The target is an S1 motif domain-containing protein from a candidate division NC10 bacterium.

Target sequence: MSGVFEARGPDALMLVKHDAVPGFMDEMQSMALYAETPGLLDAADLRRGDRVRITVRQERDRLVAVEIQKIR

Starting binder sequence: MKSRFEKMLEIAEKLIEIAKNSKNEEVRKKAEALLEFIAIAVNDPGVDFESEDESQRFRVRLFLSALIRELKKLEAQ

Predicted structure:
Amino acid sequence: MSGVFEARGPDALMLVKHDAVPGFMDEMQSMALYAETPGLLDAADLRRGDRVRITVRQERDRLVAVEIQKIR
Amino acid sequence: MKSRFEKMLEIAEKLIEIAKNSKNEEVRKKAEALLEFIAIAVNDPGVDFESEDESQRFRVRLFLSALIRELKKLEAQ
């Protein structure tokens, strides 16, 4: 998924406004994600407004980011 | 029956109390970070807490689940 990083929460939690996908998800919306580890977020060095590409895995009641790439 | 938005407001109220009253600085900072999440979501015109659309309901469920999970961690400290 791609979008805009909005904020970091406690530990590994983050908020990302995902890009709209015409035909499936027509509007951007803030989404809560957990990084697989806090270190993954630390290494990404994200700031509010950064564009990101995130590889996610779905767990029962959360999405887990296994890779985070800043796209500038 | 409580709406999804009302559940979020209850969580926010508990987080405000923690941010004001906890003697642990780290706990207060975590509560404040979660309150910022809520503020961002409330101000996001794309977020509809009461939507019956399955995609919207899924995203709201992820958001509420995260808030509940993190709140429980703070209450245990």

All structures and binding outcomes here are computed predictions, and none has been checked by experiment.

Problem: The starting binder is the first template, the design an edit has to beat. What does L62I, in its third helix, do?

Solution: Predicted binding is essentially unchanged, so the template keeps leucine. Leu62 rests against the target's Met31, Arg62 and Leu63. Isoleucine trades Met31 for the target's Asp61, and the salt bridge from binder Asp44 to target Lys17 disappears. A hydrophobic side chain of the same size seems to serve about equally well.

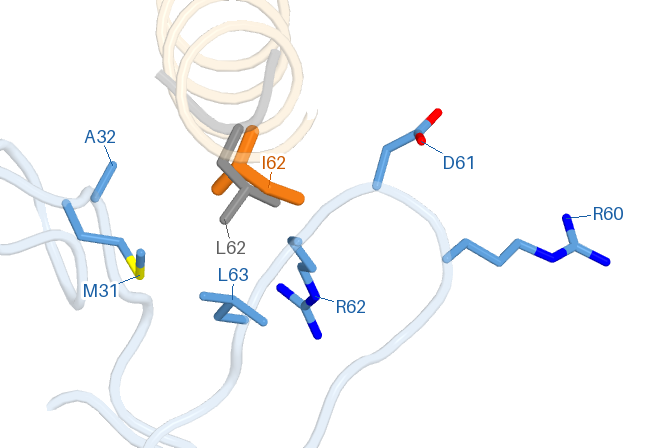
L62I, with the old side chain gray, the new one orange and target residues, including Met31, Asp61, Arg62 and Leu63, blue. Dashes in these pictures mark polar contacts in a single prediction; only those that persist from model to model count as bonds in the text.

Problem: How does E36W+F58T, with one edit in the second helix and one in the third, fare?

Solution: The pair comes out behind in the prediction. Binder Glu36 forms a salt bridge with target Arg48, which tryptophan only grazes. Binder Phe58 lies against the target's Gln58 and Leu63, while the smaller threonine finds no lasting partner. Either loss could be responsible.

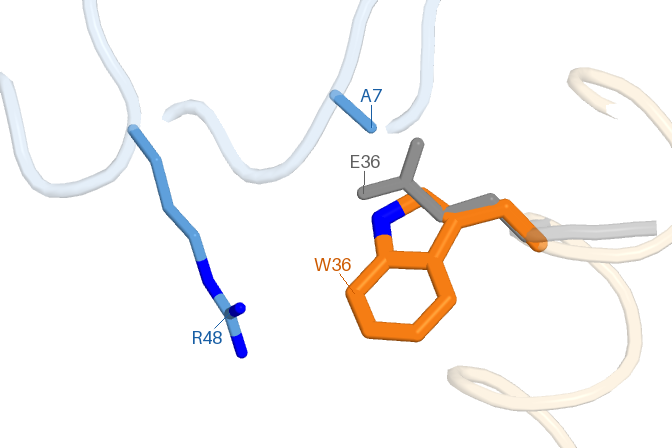
E36W beside the target's Ala7 and Arg48.

Problem: What happens when F37L replaces an aromatic ring in the second helix with a branched chain?

Solution: The prediction is level, and Phe37 stays. Its ring covers the target's strand residues Ala7, Arg8, Gly9, Leu13, Met14 and Leu15. Leucine reaches all but Arg8 and Met14, and binder Ala33 now meets target Gly9. Covering the nonpolar part of this patch is apparently enough.

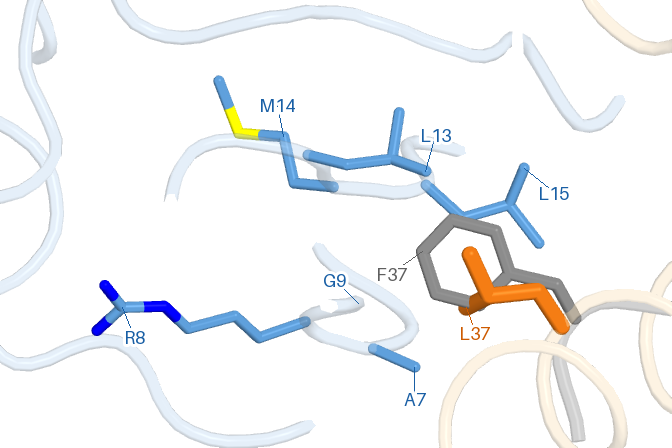
F37L with target residues Ala7 to Gly9 and Leu13 to Leu15.

Problem: L62R puts a positive charge in the third helix. What follows?

Solution: Predicted binding is reduced. The new arginine still lies against the target's Arg62 and Leu63 but loses Met31, and binder Phe58 parts from target Gln58. Isoleucine also gives up Met31 without penalty, so the likelier trouble is a charge in a hydrophobic spot, next to the target's own arginine.

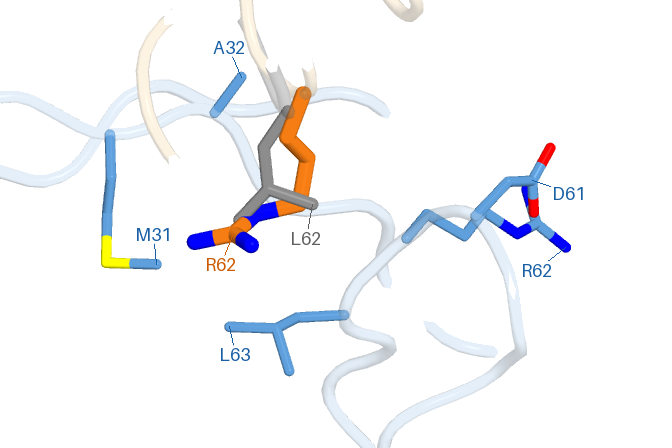
L62R near the target's Met31, Asp61, Arg62 and Leu63.

Problem: What comes of K30F+R59N, which replaces a basic residue in each of the second and third helices?

Solution: It underperforms by a wide margin in silico, with no reliable placement on the target. In the template, Lys30 touches target Pro10 and pairs with Asp11, while Arg59 lies along the target's His18, Gln29 and Met31. Phenylalanine cannot form that salt bridge, but this trial alone cannot assign the blame.

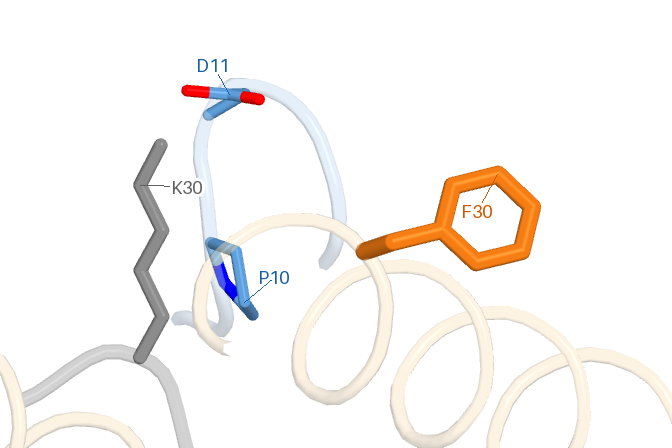
K30F laid onto the template's pose, near target Pro10 and Asp11.

Problem: F58Y adds a hydroxyl to a ring in the third helix. How does the prediction respond?

Solution: The edit is computed to be neutral and is not kept. Tyrosine donates or accepts a hydrogen bond at target Gln58, replacing phenylalanine's packing against Gln58 and Leu63. The polar contact may roughly repay the lost packing.

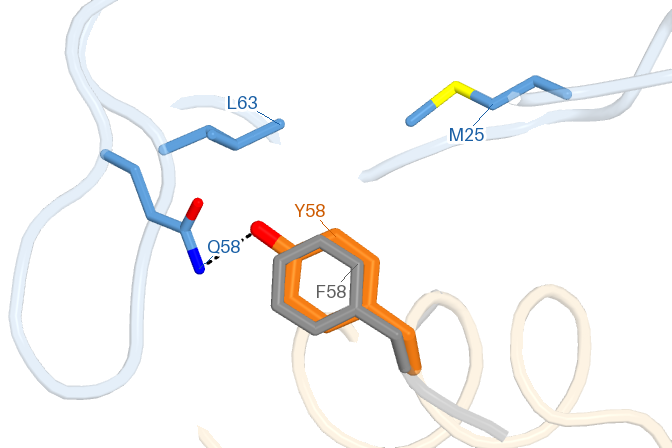
F58Y with the target's Met25, Gln58 and Leu63.

Problem: What is the effect of V60E, which brings an acid into the third helix?

Solution: It is computed to be unfavorable. Binder Val60 only brushes target Gln29, and glutamate makes no stable contact. Elsewhere, binder Glu36 loses its salt bridge to target Arg48. The contacts at the edited position do little to explain the decline.

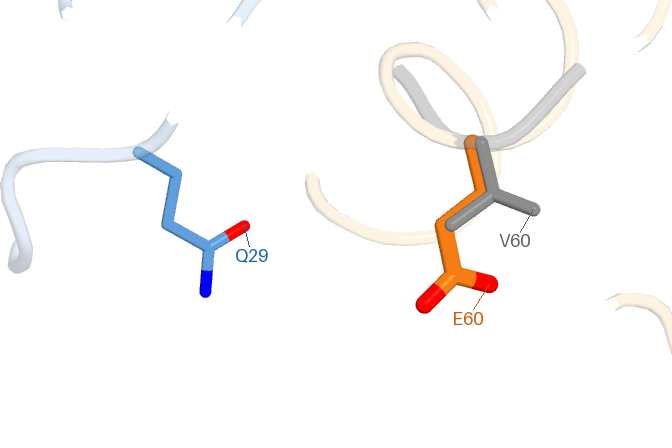
V60E beside the target's Gln29.

Problem: Where does K30I+F37A, both in the second helix, leave the design?

Solution: Far behind in the prediction, and without a trustworthy binding pose. Isoleucine cannot pair with target Asp11 as lysine does, and alanine is too short to cover the strand patch beneath binder Phe37. Both are plausible causes, and the trial does not separate them.

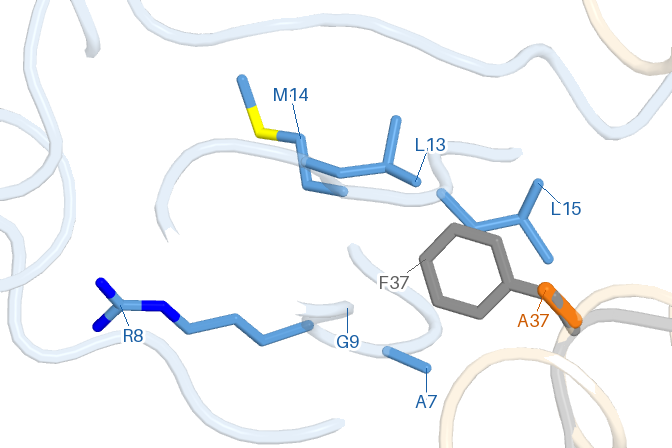
F37A laid onto the template's pose, with target Ala7 to Gly9 and Leu13 to Leu15.

Problem: F37H exchanges one ring for another. What is the result?

Solution: Predicted binding is sharply reduced, and the binder has no dependable modelled position. Histidine is polar, whereas the target's Ala7, Leu13 and Leu15 offer a greasy surface. Since leucine is tolerated here, hydrophobic character appears to matter more than having a ring.

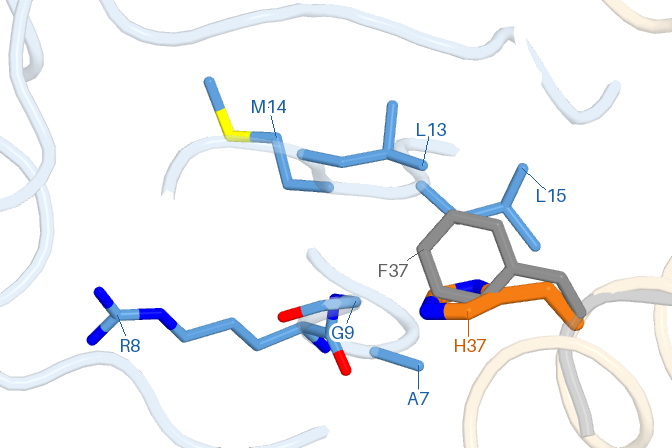
F37H overlaid on the template's pose, facing target residues including Ala7, Leu13 and Leu15.

Problem: What does K73L do near the end of the third helix?

Solution: It underperforms in silico. Lysine and leucine alike only skim target Asp11, though farther away binder Asp44 loses target Lys17 and binder Arg59 loses target Met31. Lysine might ease the repulsion between binder Glu70 and target Asp11, but the direct contacts leave the cause unclear.

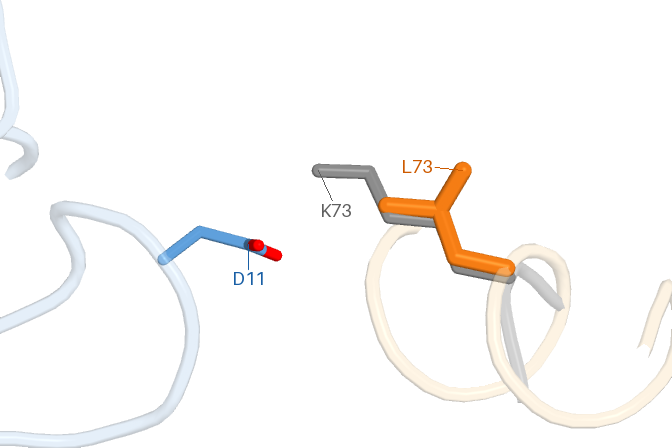
K73L near the target's Asp11.

Problem: A66R swaps a short side chain in the third helix for a long one. How does it compare?

Solution: It is computed to be strongly unfavorable. Binder Ala66 nestles against the target's Leu13 and Tyr34. Arginine keeps Tyr34 and hydrogen-bonds to the backbone of target Ala32, but leaves Leu13, while binder Phe58 and Arg59 shed contacts. Its bulk probably shifts the helix, costing more than a hydrogen bond returns.

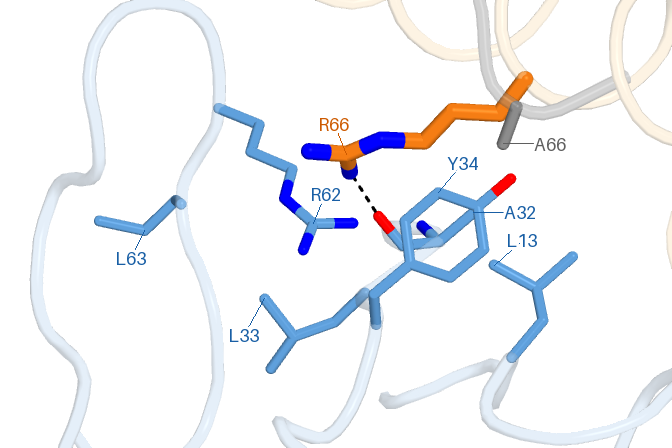
A66R among target residues including Leu13, Ala32 and Tyr34.

Problem: What does R59N do by itself?

Solution: It comes out ahead in the prediction and becomes the template. Like arginine, Asn59 hydrogen-bonds to target Gln29 and sits against Gln29 and Met31. It gives up His18 but adds a hydrogen bond to the backbone of target Ser30, and the compact amide may simply fit this strand better. The gain comes despite binder Glu36 losing its salt bridge. In hindsight, the earlier K30F+R59N result points to K30F, alone or in combination.

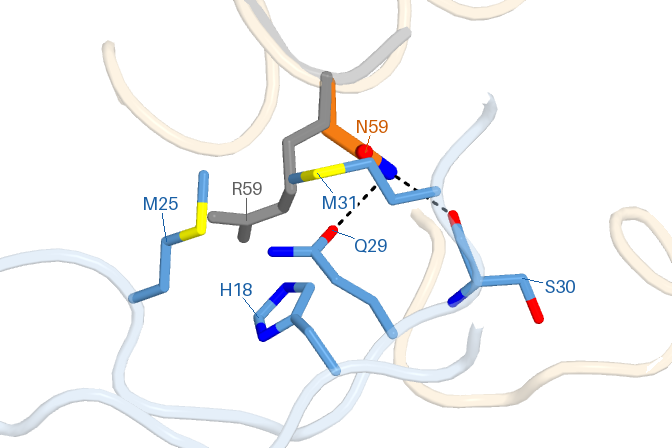
R59N with the target's His18, Gln29, Ser30 and Met31.

Problem: On this new template, how does F37Y+A66R perform?

Solution: Predicted binding is greatly reduced, and no convincing complex emerges. A66R, already damaging on the earlier template, could account for this. Tyrosine would also bring a hydroxyl toward the patch around target Leu13 and Leu15, but its own effect is unknown.

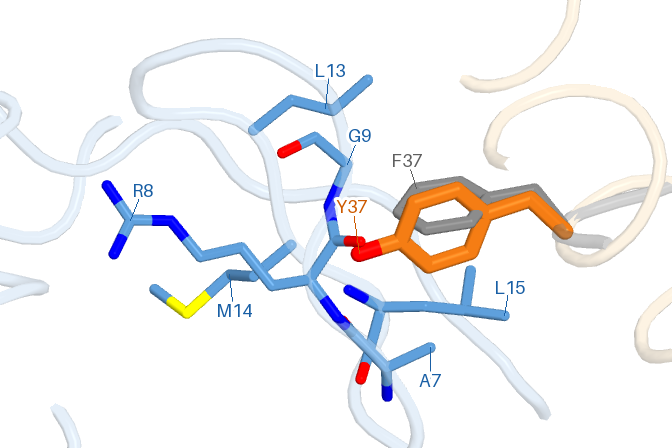
F37Y laid onto the template's pose, with target Ala7 to Gly9 and Leu13 to Leu15.

Problem: F5Y+D48K alters a ring in the first helix and reverses a charge in a loop. What happens?

Solution: The pair outperforms the template in silico, and both edits are carried forward. Binder Asp48 has no regular partner, whereas Lys48 forms a salt bridge with Glu27 in a target loop. Next door, binder Val47 settles against target Ser30. Position 5 makes no sustained contact with either ring, so the new charge pair is the likelier explanation, although neither edit is tested alone.

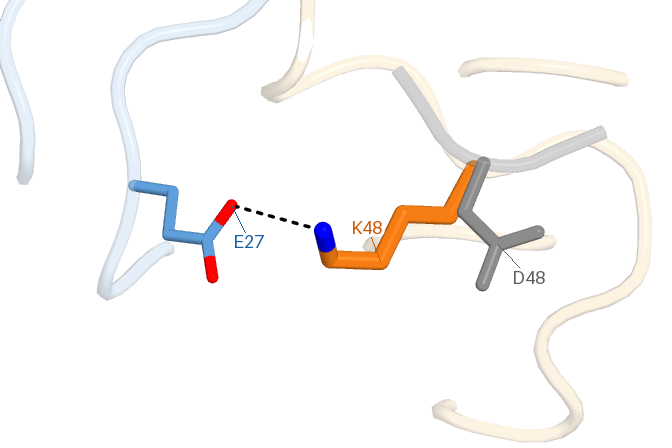
D48K beside the target's Glu27.

Problem: With those edits in place, what does F37L do now?

Solution: Predicted binding is again about unchanged, and the template retains Phe37. Leucine covers the target's Ala7, Gly9, Leu13 and Leu15 while missing Arg8 and Met14. The same result in a second background supports the idea that a sizeable hydrophobic side chain suffices.

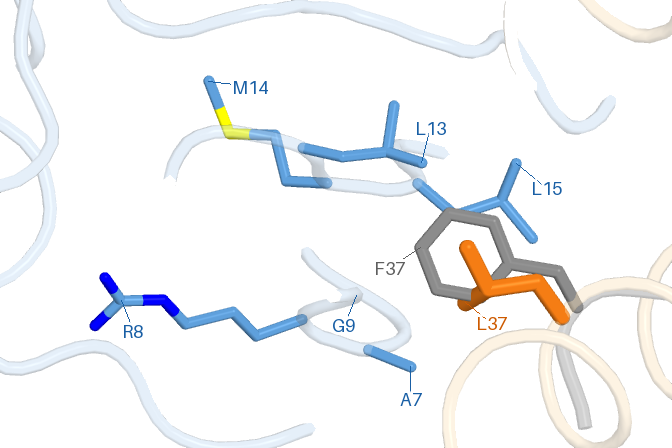
F37L facing target residues including Ala7, Gly9, Leu13 and Leu15.

Problem: What comes of enlarging two alanines in the second helix with A33L+A41V?

Solution: The variant ties with the template in silico and is set aside. Binder Leu33 presses on the target's Gly9 and Pro10, which alanine hardly reaches, and Val41 meets target Leu15. However, binder Phe63 loses Leu15 and binder Val47 loses target Ser30, so gains and losses may cancel.

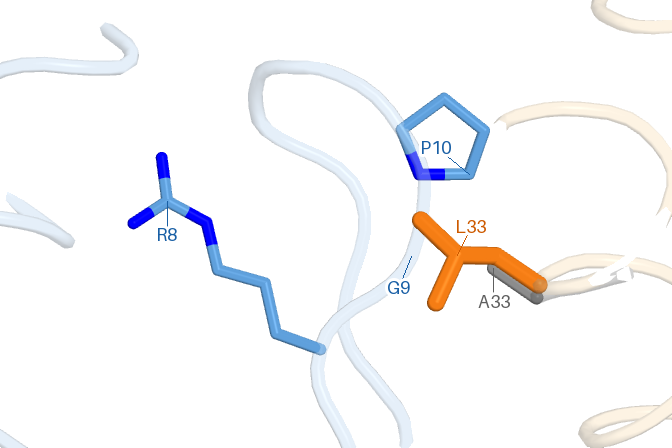
A33L beside the target's Arg8, Gly9 and Pro10.

Problem: How does S22H+I68R, in a loop and the third helix, turn out?

Solution: It is computed to be neutral, and the template stands. Neither position engages the target consistently, before or after. Binder Ser65 gains a hydrogen bond to the backbone of target Asp61, with no evident benefit.

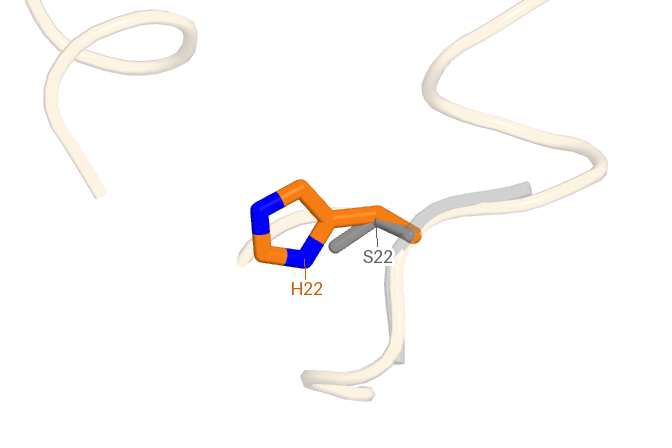
S22H, with no target residue close enough to be drawn.

Problem: S65A removes a hydroxyl from the third helix. What is the effect?

Solution: Predicted binding stays about the same, and serine remains. Both side chains lean on target Asp61, suggesting that the hydroxyl is dispensable. Binder Leu62 also loses target Met31 at no apparent cost.

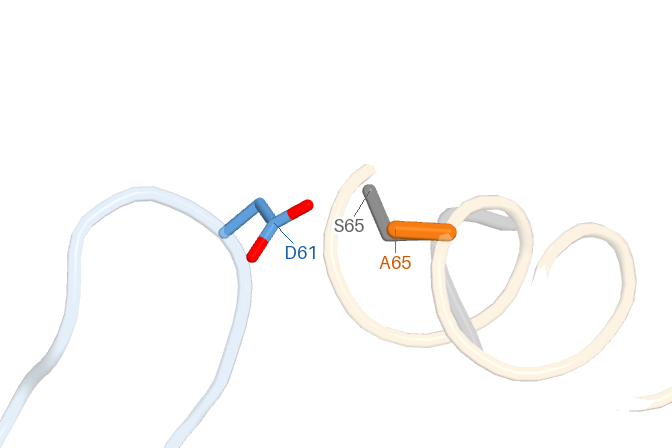
S65A next to the target's Asp61.

The best design overall carries F5Y+D48K+R59N. It comes out far ahead of the starting binder in the prediction, and its interface is modelled with confidence.

Final binder sequence: MKSRYEKMLEIAEKLIEIAKNSKNEEVRKKAEALLEFIAIAVNDPGVKFESEDESQRFNVRLFLSALIRELKKLEAQ

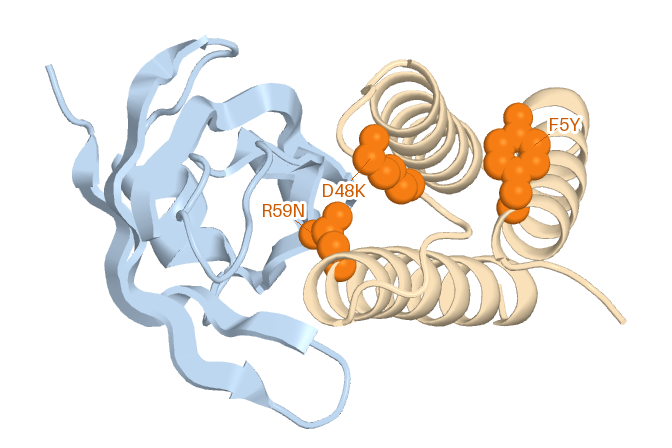
The whole final complex, with the target pale blue, the binder pale orange and the side chains that differ from the start as orange spheres.

For this target, the predictions favor a hydrophobic center with well-matched polar contacts around it. Binder position 37 needs a sizeable nonpolar side chain, phenylalanine or leucine, over the target's Ala7, Gly9, Leu13 and Leu15. Position 62 suits leucine or isoleucine against target Arg62 and Leu63, and position 58 accepts phenylalanine or tyrosine beside target Gln58. At position 66, small alanine is much preferred to arginine against target Leu13 and Tyr34.

Among the polar contacts, the predictions favor asparagine at 59, hydrogen-bonded to target Gln29 and the Ser30 backbone. The best design also pairs binder Lys30 with target Asp11, binder Asp44 with target Lys17, binder Lys48 with target Glu27 and binder Arg61 with target Asp61, though no trial isolates any of these salt bridges. Positions 22, 33, 41, 65 and 68 tolerate the edits tried, with no predicted gain.

The predictions argue against histidine at 37, arginine at 62 or 66, glutamate at 60 and leucine at 73. Paired edits also suggest caution about making position 30 hydrophobic, or giving up Glu36 and Phe58 together. A new contact seems to help predicted binding only when it is worth more than the contacts it displaces.